Student: A tyrosine on one of this target's strands, with a polar tip and a broad ring, stands out in the binding site. How does an antibody Fv engage the surface around it?

The target, a DprA winged helix domain-containing protein from Halogranum: MRNSRTPLSASAEEALDLLRPEIEATSTGLSRSTAESRLADREFTADDAAAVLTELLQKGYLYEVDGLLRLP

The starting Fv: VH: QVQLQESGPGLVKPSETLSLTCAVSGYSINGKVPWGWIRQPPGKGLEWIGSIINGQFAYYNPSLKSRVTISVDTSKNQFSLKLSSVTAADTAVYYCAGEVGGGFGFGNWGQGTLVTVSS VL: QSVLTQPPSVSAAPGQKVTISCSGSSSNIGRRFVSWYQQLPGTAPKKLIYDNSKRPSGIPDRFSGSKSGTSATLGITGLQTGDEADYYCGTRDEDQGEVFGGGTKLEIK

Structure prediction before any mutation:
């Protein structure tokens, strides 16, 4: 049996790869607004950035505590 | 005050399914932290079994993943472990735990329950 | 299997100090924060150190943690007989999920 995570869309997978180093570097996590800004720097529109972060959270590739994104 | 309590049968026959429930009080399991199961064979170390986030998304120890299911009952504020096809090697104290308190790692643990696999 | 390596035991007299090492790799300690757990005999583990070096409320400052490269260290000074326990490092691994060291038994005298 594999881990239960649902596969990501291509854009969500790219977003996760872009955000992972910064999330790993912070002890409390990365704010959603900062994550959206980082994605905007890499050609995501505001709507696309919000959508991929929602997908990552809904599928359990990220989780959020007190408004801060963390990696499982 | 967050409290976790394991419950379930203490004796399971080989080849059957081990089934445990963790009741959580003082914190919602819809809280966005990992809720996990960890076991410890007598006289041995801790082994993470798996965790579940948002009641939807479970991550499992790769060595156990083919036999493990973790699920949530949000109406009861509980999460559960099922471990199939058990052998004597699955005899252990089973803990539930949560990553509560803002830092990495499991900050709140149940008291543990011994599960013995024996014929 | 223990992905993280700890010495099986350490010992010292009351009032002395010890360190407990935890050796990992770039896929775990090298990238992720380390926690330490104390397990007193017959009890559940208790988080002793989080985020490499921070102490939860109620943990005295004679317990310290640090991380360098792919290794982490728990330091305990002013040893008391009540410190006799098993100590585990824990972190997240890129491939294995949550991982613990094999545990270190601290014996006082």
């Amino acid at each position: 049996m594999r881990n239960s995570r649902t596969p990501l869309s291509a854009s969500a997978e790219e977003a996760l790869d872009l955000l992972r180093p910064e999330i790993e570097a912070t002890s409390t996590g990365l704010s959603r607004s900062t994550a959206e800004s980082r994605l905007a720097d890499r050609e995501f529109t505001a709507d696309d950035a919000a959508a991929v972060l929602t997908e990552l959270l809904q599928k359990g590739y990220l989780y959020e505590v007190d408004g801060l994104l963390r990696l499982p | 005050q967050v409290q976790l309590q394991e419950s379930g049968p203490g004796l399971v026959k080989p080849s059957e399914t081990l089934s445990l429930t963790c009741a959580v009080s003082g914190y919602s399991i819809n809280g966005k932290v990992p809720w996990g199961w960890i076991r410890q064979p007598p006289g041995k170390g801790l082994e993470w079994i798996g965790s579940i986030i948002n009641g939807q998304f479970a991550y499992y120890n790769p060595s156990l993943k083919s036999r493990v299911t973790i699920s949530v009952d949000t109406s009861k504020n509980q999460f559960s472990l099922k471990l199939s096809s058990v052998t004597a090697a699955d005899t252990a104290v089973y803990y539930c735990a949560g990553e509560v308190g803002g830092g990495f790692g499991f900050g709140n643990w149940g008291q543990g329950t011994l599960v013995t696999v024996s014929s | 299997q223990s992905v993280l390596t700890q010495p099986p035991s350490v010992s010292a007299a009351p009032g002395q100090k010890v360190t407990i090492s935890c050796s990992g790799s770039s896929s775990n300690i090298g990238r992720r924060f380390v926690s330490w757990y104390q397990q007193l005999p017959g009890t559940a583990p208790k988080k002793l150190i989080y985020d490499n070096s921070k102490r939860p409320s109620g943990i005295p400052d004679r317990f310290s943690g640090s991380k360098s490269g792919t290794s982490a260290t728990l330091g305990i000074t002013g040893l008391q007989t009540g410190d006799e326990a098993d100590y585990y490092c824990g972190t997240r691994d890129e491939d294995q999920g949550e991982v613990f060291g094999g545990g270190t038994k601290l014996e006082i005298k």

Tutor: Every structure and outcome here is computed, and nothing is measured. Numbering runs sequentially along each chain. Binder residues are labelled heavy or light, and the rest are the target's. That tyrosine, Y63, meets heavy P34 and I53 and hydrogen-bonds to heavy E99 and light R92. Heavy E99 also forms a salt bridge with target R70, as light R31 does with target E24.

Student: Are heavy F57→V and G102→D together likely to hurt the interaction?

Tutor: No, it is predicted to stay about the same, so the start remains the working design. In CDR-H2, valine rests against target K59 and G60 as phenylalanine does, suggesting that a smaller hydrophobic group can serve. The CDR-H3 aspartate loses glycine's faint contact with target R70.

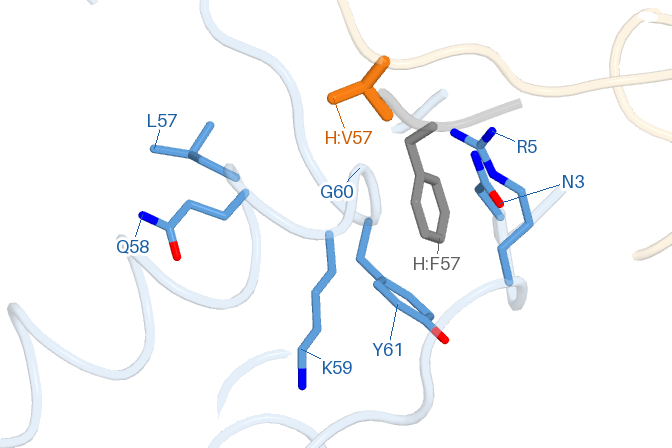
Heavy F57→V near target K59 and G60, with the old side chain gray, the new one orange and target residues blue. These views use one predicted model apiece and draw its polar contacts as dashes; the text follows the consensus of the predictions, so the two can differ.

Student: Suppose someone swaps in heavy Q56→E and A58→T. Is that an upgrade?

Tutor: Yes, a predicted upgrade, and both join the working design. In CDR-H2, glutamate gives up glutamine's glancing contact with target Q58, while threonine, like alanine, only brushes target N3. These contacts don't explain the gain, and neither replacement can be credited alone.

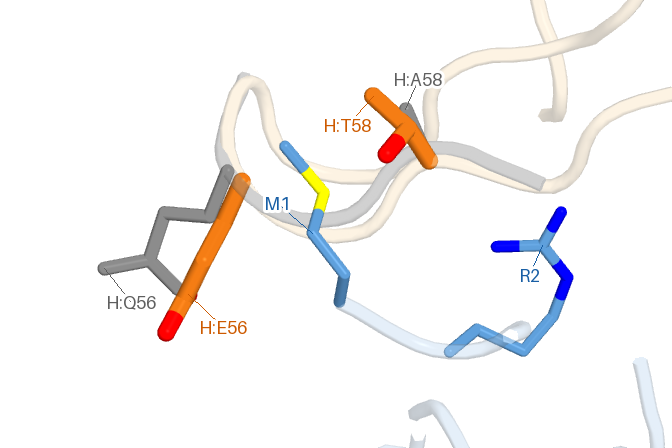
Heavy Q56→E and A58→T near target M1 and R2, with the old binder laid onto the new pose.

Student: True or false: light F33→G outperforms the working design.

Tutor: True, by a wide predicted margin, and it is carried forward. The CDR-L1 ring lies across target A25, T26 and S27, whereas glycine hydrogen-bonds to S27 through its backbone. Heavy E99 gains packing against target Y63 and R70, heavy G103's backbone bonds to R70, and light R31 no longer crowds the like-charged target R20. Removing the ring probably lets the loops settle closer.

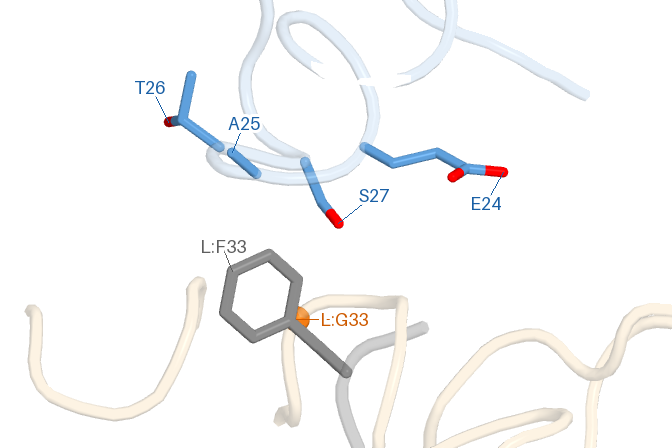
Light F33→G beside target E24, A25, T26 and S27.

Student: Is heavy P34→V with light R31→K expected to enhance affinity or reduce it?

Tutor: It is expected to reduce it sharply, with no reliable placement on the target. The CDR-H1 proline sits against target Y63, and the CDR-L1 arginine pairs with E24. Lysine keeps the charge, so proline's rigidity or arginine's shape may matter, but we can't tell which.

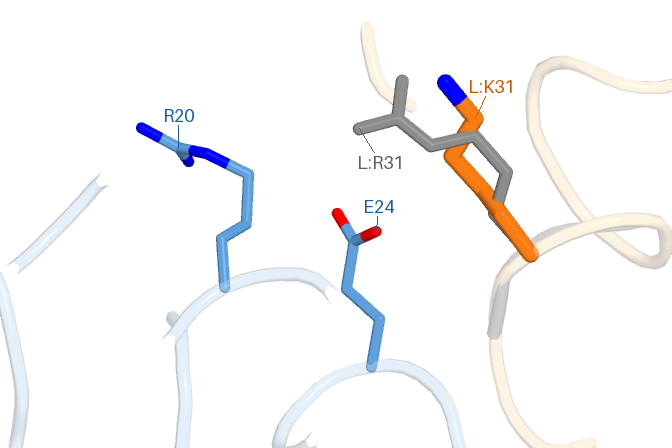
Light R31→K near target R20 and E24, with the variant laid onto the earlier pose.

Student: How does heavy Y59→N look for binding?

Tutor: Very poor in the prediction, and the pose becomes uncertain. This CDR-H2 tyrosine lies against target R2 and P72, hydrogen-bonds to R5 and the G60 backbone, and bonds to N3 through its own backbone. Asparagine is polar too, but probably too short to span them.

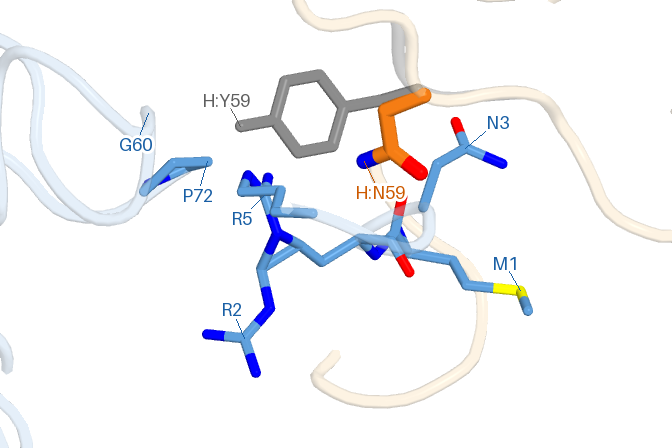
Heavy Y59→N among target R2, N3, R5, G60 and P72, with the variant laid onto the earlier pose.

Student: If heavy F57→E and Y59→R are the only differences, does binding remain the same?

Tutor: No, predicted binding drops steeply. The Fv sits differently, and neither charged residue finds a lasting partner. Losing both CDR-H2 rings plausibly removes the packing against target K59, G60, R2 and P72 that positions this loop.

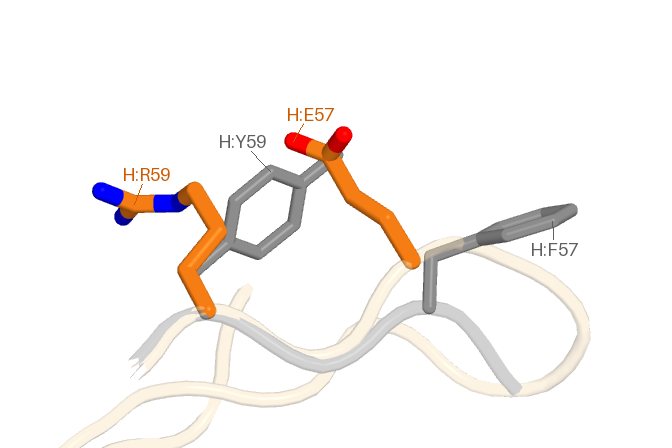
Heavy F57→E and Y59→R, with the old binder laid onto the new pose and no target residue close enough to draw.

Student: Is heavy F104→R with F106→M likely to hurt?

Tutor: Yes, badly, by the prediction. In CDR-H3, heavy F104 covers target S27 and T28 and makes a backbone bond to T28. Arginine instead bonds to target Y63 and the L71 backbone, while heavy E99 loses its packing and light G33 its bond to S27. Position 106 stays off the target either way. The new hydrogen bonds apparently don't repay the losses.

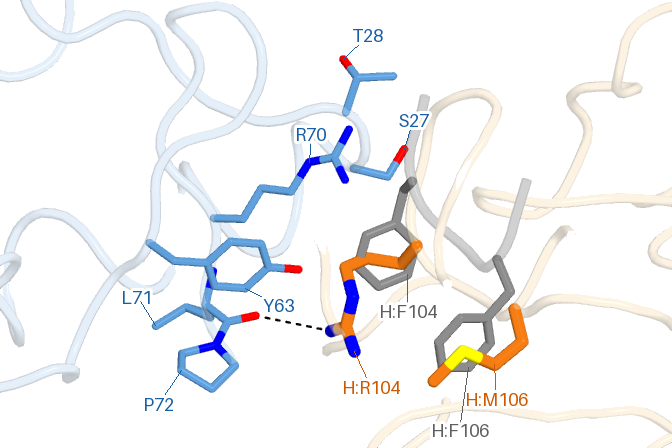
Heavy F104→R and F106→M with target S27, T28, Y63, R70 and L71.

Student: Would light R31→S be an upgrade?

Tutor: No, a large predicted downgrade. Serine, short and neutral, only grazes target E24, so the salt bridge disappears. Backbone bonds from heavy F104 and light G33 to the target go too, suggesting that the charge pair steadies this whole edge.

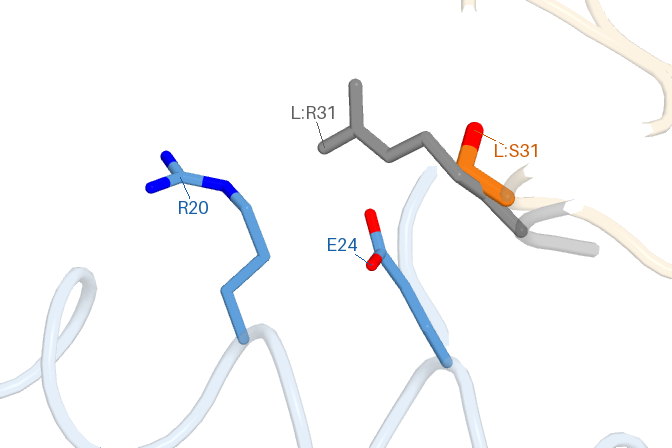
Light R31→S beside target R20 and E24.

Student: True or false: heavy T58→S beats the working design.

Tutor: False, it is predicted to fall far short. Both residues just skim target N3, so direct contact doesn't explain it. Farther off, heavy E99 loses packing against target R70, and heavy F104 its bond to T28. Threonine's branched shape may help set CDR-H2.

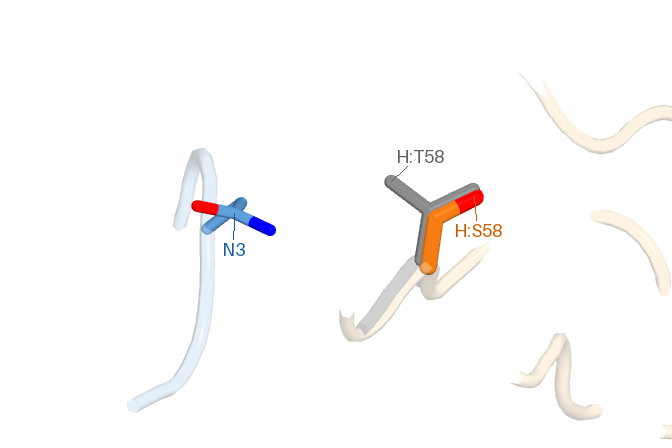
Heavy T58→S beside target N3.

Student: Should heavy P34→S with light R32→K enhance affinity or reduce it?

Tutor: A strong reduction is expected. Proline meets target Y63, while this CDR-L1 arginine leans on E24 and bonds to the backbone of L71 and P72. The variant docks differently, with neither replacement holding a contact. Lysine lacks arginine's forked set of hydrogen-bond donors, though the proline's loss could equally be responsible.

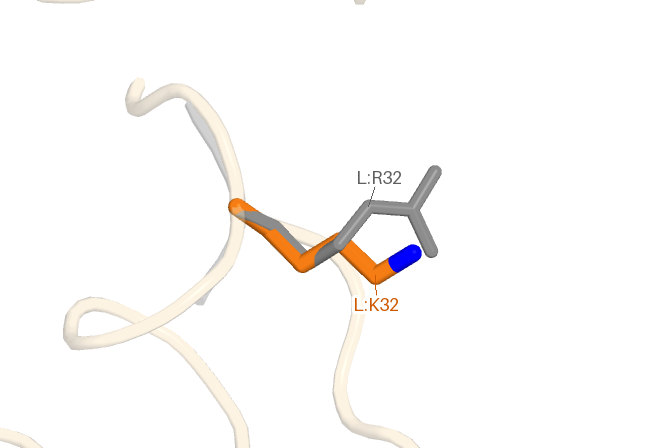
Light R32→K, with the old binder laid onto the new pose and no target residue in range.

Student: How does heavy V33→Y look?

Tutor: Poor, with far weaker predicted binding. In CDR-H1, tyrosine keeps valine's contact with target V65 and adds a hydrogen bond to D66. But heavy F104 and light D51 lose bonds to target T28 and S27, and heavy E99 its packing against R70. The larger ring may shift the fit.

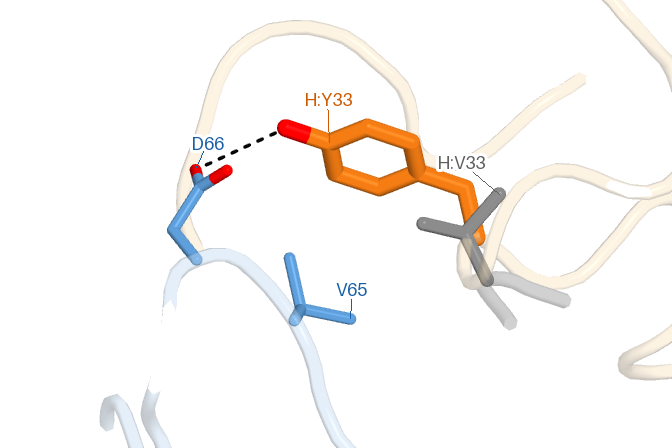
Heavy V33→Y beside target V65 and D66.

Student: With heavy T58→S and F104→N, does binding remain the same?

Tutor: No, it is predicted to fall sharply, and no dependable pose emerges. Asparagine removes the ring that covers target S27 and T28. However, the serine near target N3 is already costly alone, so asparagine's share is unknown.

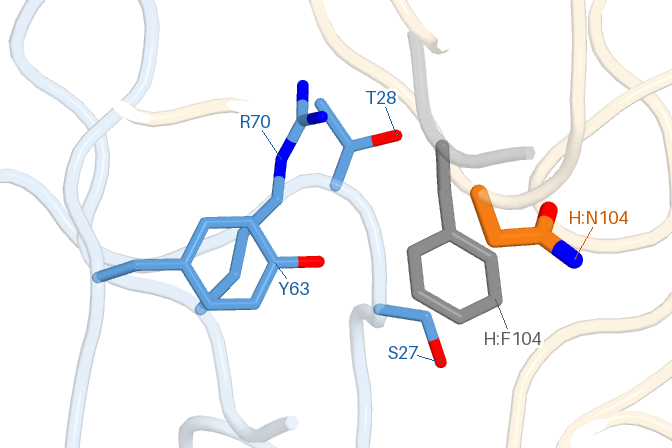
Heavy F104→N near target S27, T28, Y63 and R70, with the variant laid onto the earlier pose.

Student: Is heavy E99→D with F104→I likely to hurt?

Tutor: Yes, severely in the prediction, which leaves the placement in doubt. The CDR-H3 glutamate reaches both target Y63 and R70, and aspartate may be too short for that. Isoleucine also lacks phenylalanine's flat face for target S27 and T28. Either could matter.

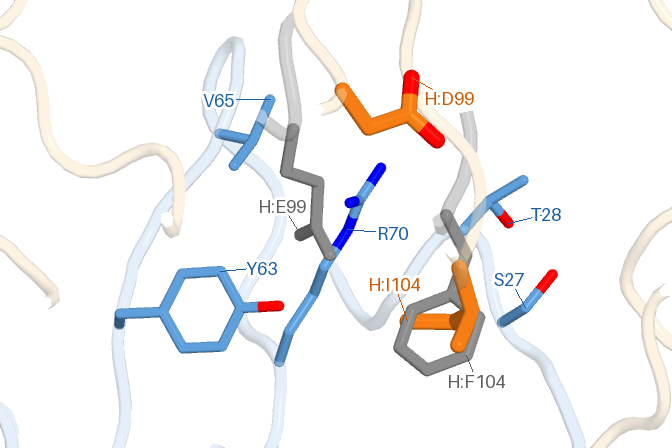
Heavy E99→D and F104→I near target S27, T28, Y63 and R70.

Student: Suppose light Y50→M goes in. Is that an upgrade?

Tutor: No, a predicted downgrade, though milder. This framework tyrosine lightly touches target T28, and methionine loses that contact. Bonds from light D51 to target S27 and heavy F104 to T28 also vanish, so the ring may brace its neighbours.

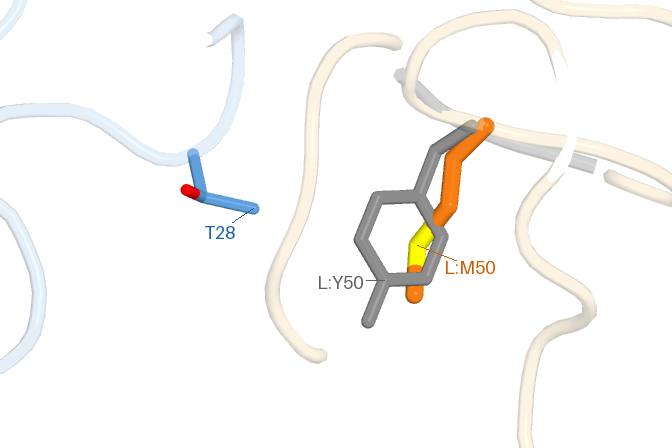
Light Y50→M beside target T28.

Student: True or false: heavy V100→F outperforms the working design.

Tutor: True in the prediction, and it is kept. Neither residue at this CDR-H3 position holds onto the target, so the effect is probably indirect. Heavy F104 and light D51 gain backbone bonds to target S27. That seems to outweigh lost packing at target V65, R70 and P72, and light R31's renewed closeness to R20.

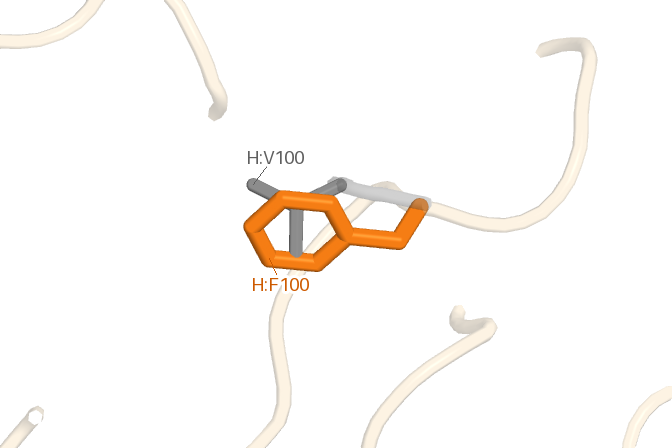
Heavy V100→F, with no target residue near enough to draw.

Student: Is heavy Y59→E with light Q96→F expected to enhance affinity or reduce it?

Tutor: To reduce it greatly, with no trustworthy pose. The tyrosine lies against target R2 and P72 and bonds to the G60 backbone, while the CDR-L3 glutamine merely grazes M1. Losing the tyrosine is the likelier cause, given the asparagine variant, but isn't isolated here.

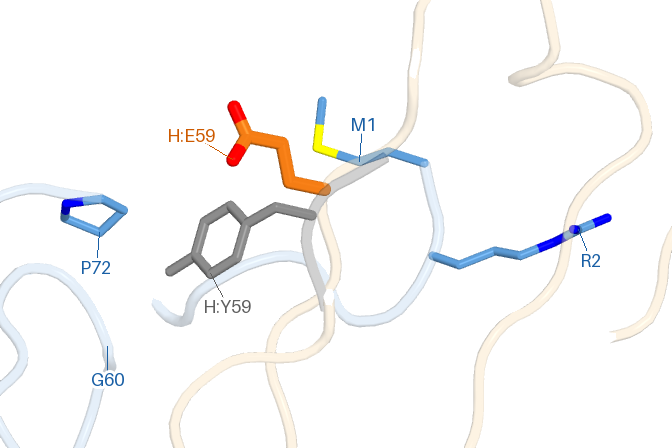
Heavy Y59→E near target M1, R2, G60 and P72.

Student: How does heavy F100→I with light G33→F look?

Tutor: Very poor for predicted binding. Isoleucine also stays off the target. The restored light-chain ring covers target A25, T26 and S27, where glycine now makes only slight contact. Heavy G103 loses its bond to target R70, heavy T58 its bond to N3, and heavy E99 its packing against Y63. That fits the ring obstructing the approach, though isoleucine may contribute.

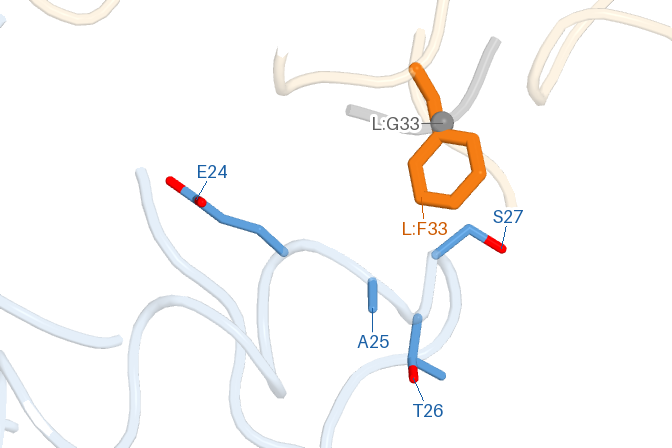
Light G33→F beside target E24, A25, T26 and S27.

Student: Which design is best overall, and what does this target want?

Tutor: The best carries heavy Q56→E, A58→T and V100→F with light F33→G. It has a confidently modelled interface and far better predicted binding than the start.

Its sequence: VH: QVQLQESGPGLVKPSETLSLTCAVSGYSINGKVPWGWIRQPPGKGLEWIGSIINGEFTYYNPSLKSRVTISVDTSKNQFSLKLSSVTAADTAVYYCAGEFGGGFGFGNWGQGTLVTVSS VL: QSVLTQPPSVSAAPGQKVTISCSGSSSNIGRRGVSWYQQLPGTAPKKLIYDNSKRPSGIPDRFSGSKSGTSATLGITGLQTGDEADYYCGTRDEDQGEVFGGGTKLEIK

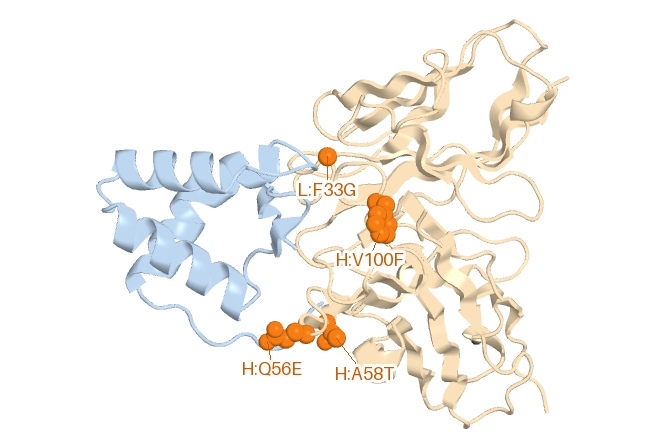
The final complex, with the target pale blue, the binder pale orange and side chains that differ from the start as orange spheres.

Tutor: The predictions favor tyrosine at heavy 59 against target R2, G60 and P72, arginine at light 31 for target E24, and glycine at light 33 to leave room around target S27. They also favor threonine over serine at heavy 58, tyrosine at light 50, and phenylalanine at heavy 100, probably as indirect support.

Target Y63 and R70 are held by heavy E99's long acidic side chain, with heavy P34, heavy I53 and light R92 also around the tyrosine. Light R32 bonds to the target's L71 backbone, and heavy F104 covers S27. These appear worth keeping, although they change only in pairs or not at all. Heavy 57 seems to accept a smaller hydrophobic residue.

The predictions argue against bulky rings at light 33 or heavy 33, against shortening the anchoring side chains, and against trading the interface's aromatic rings for charges.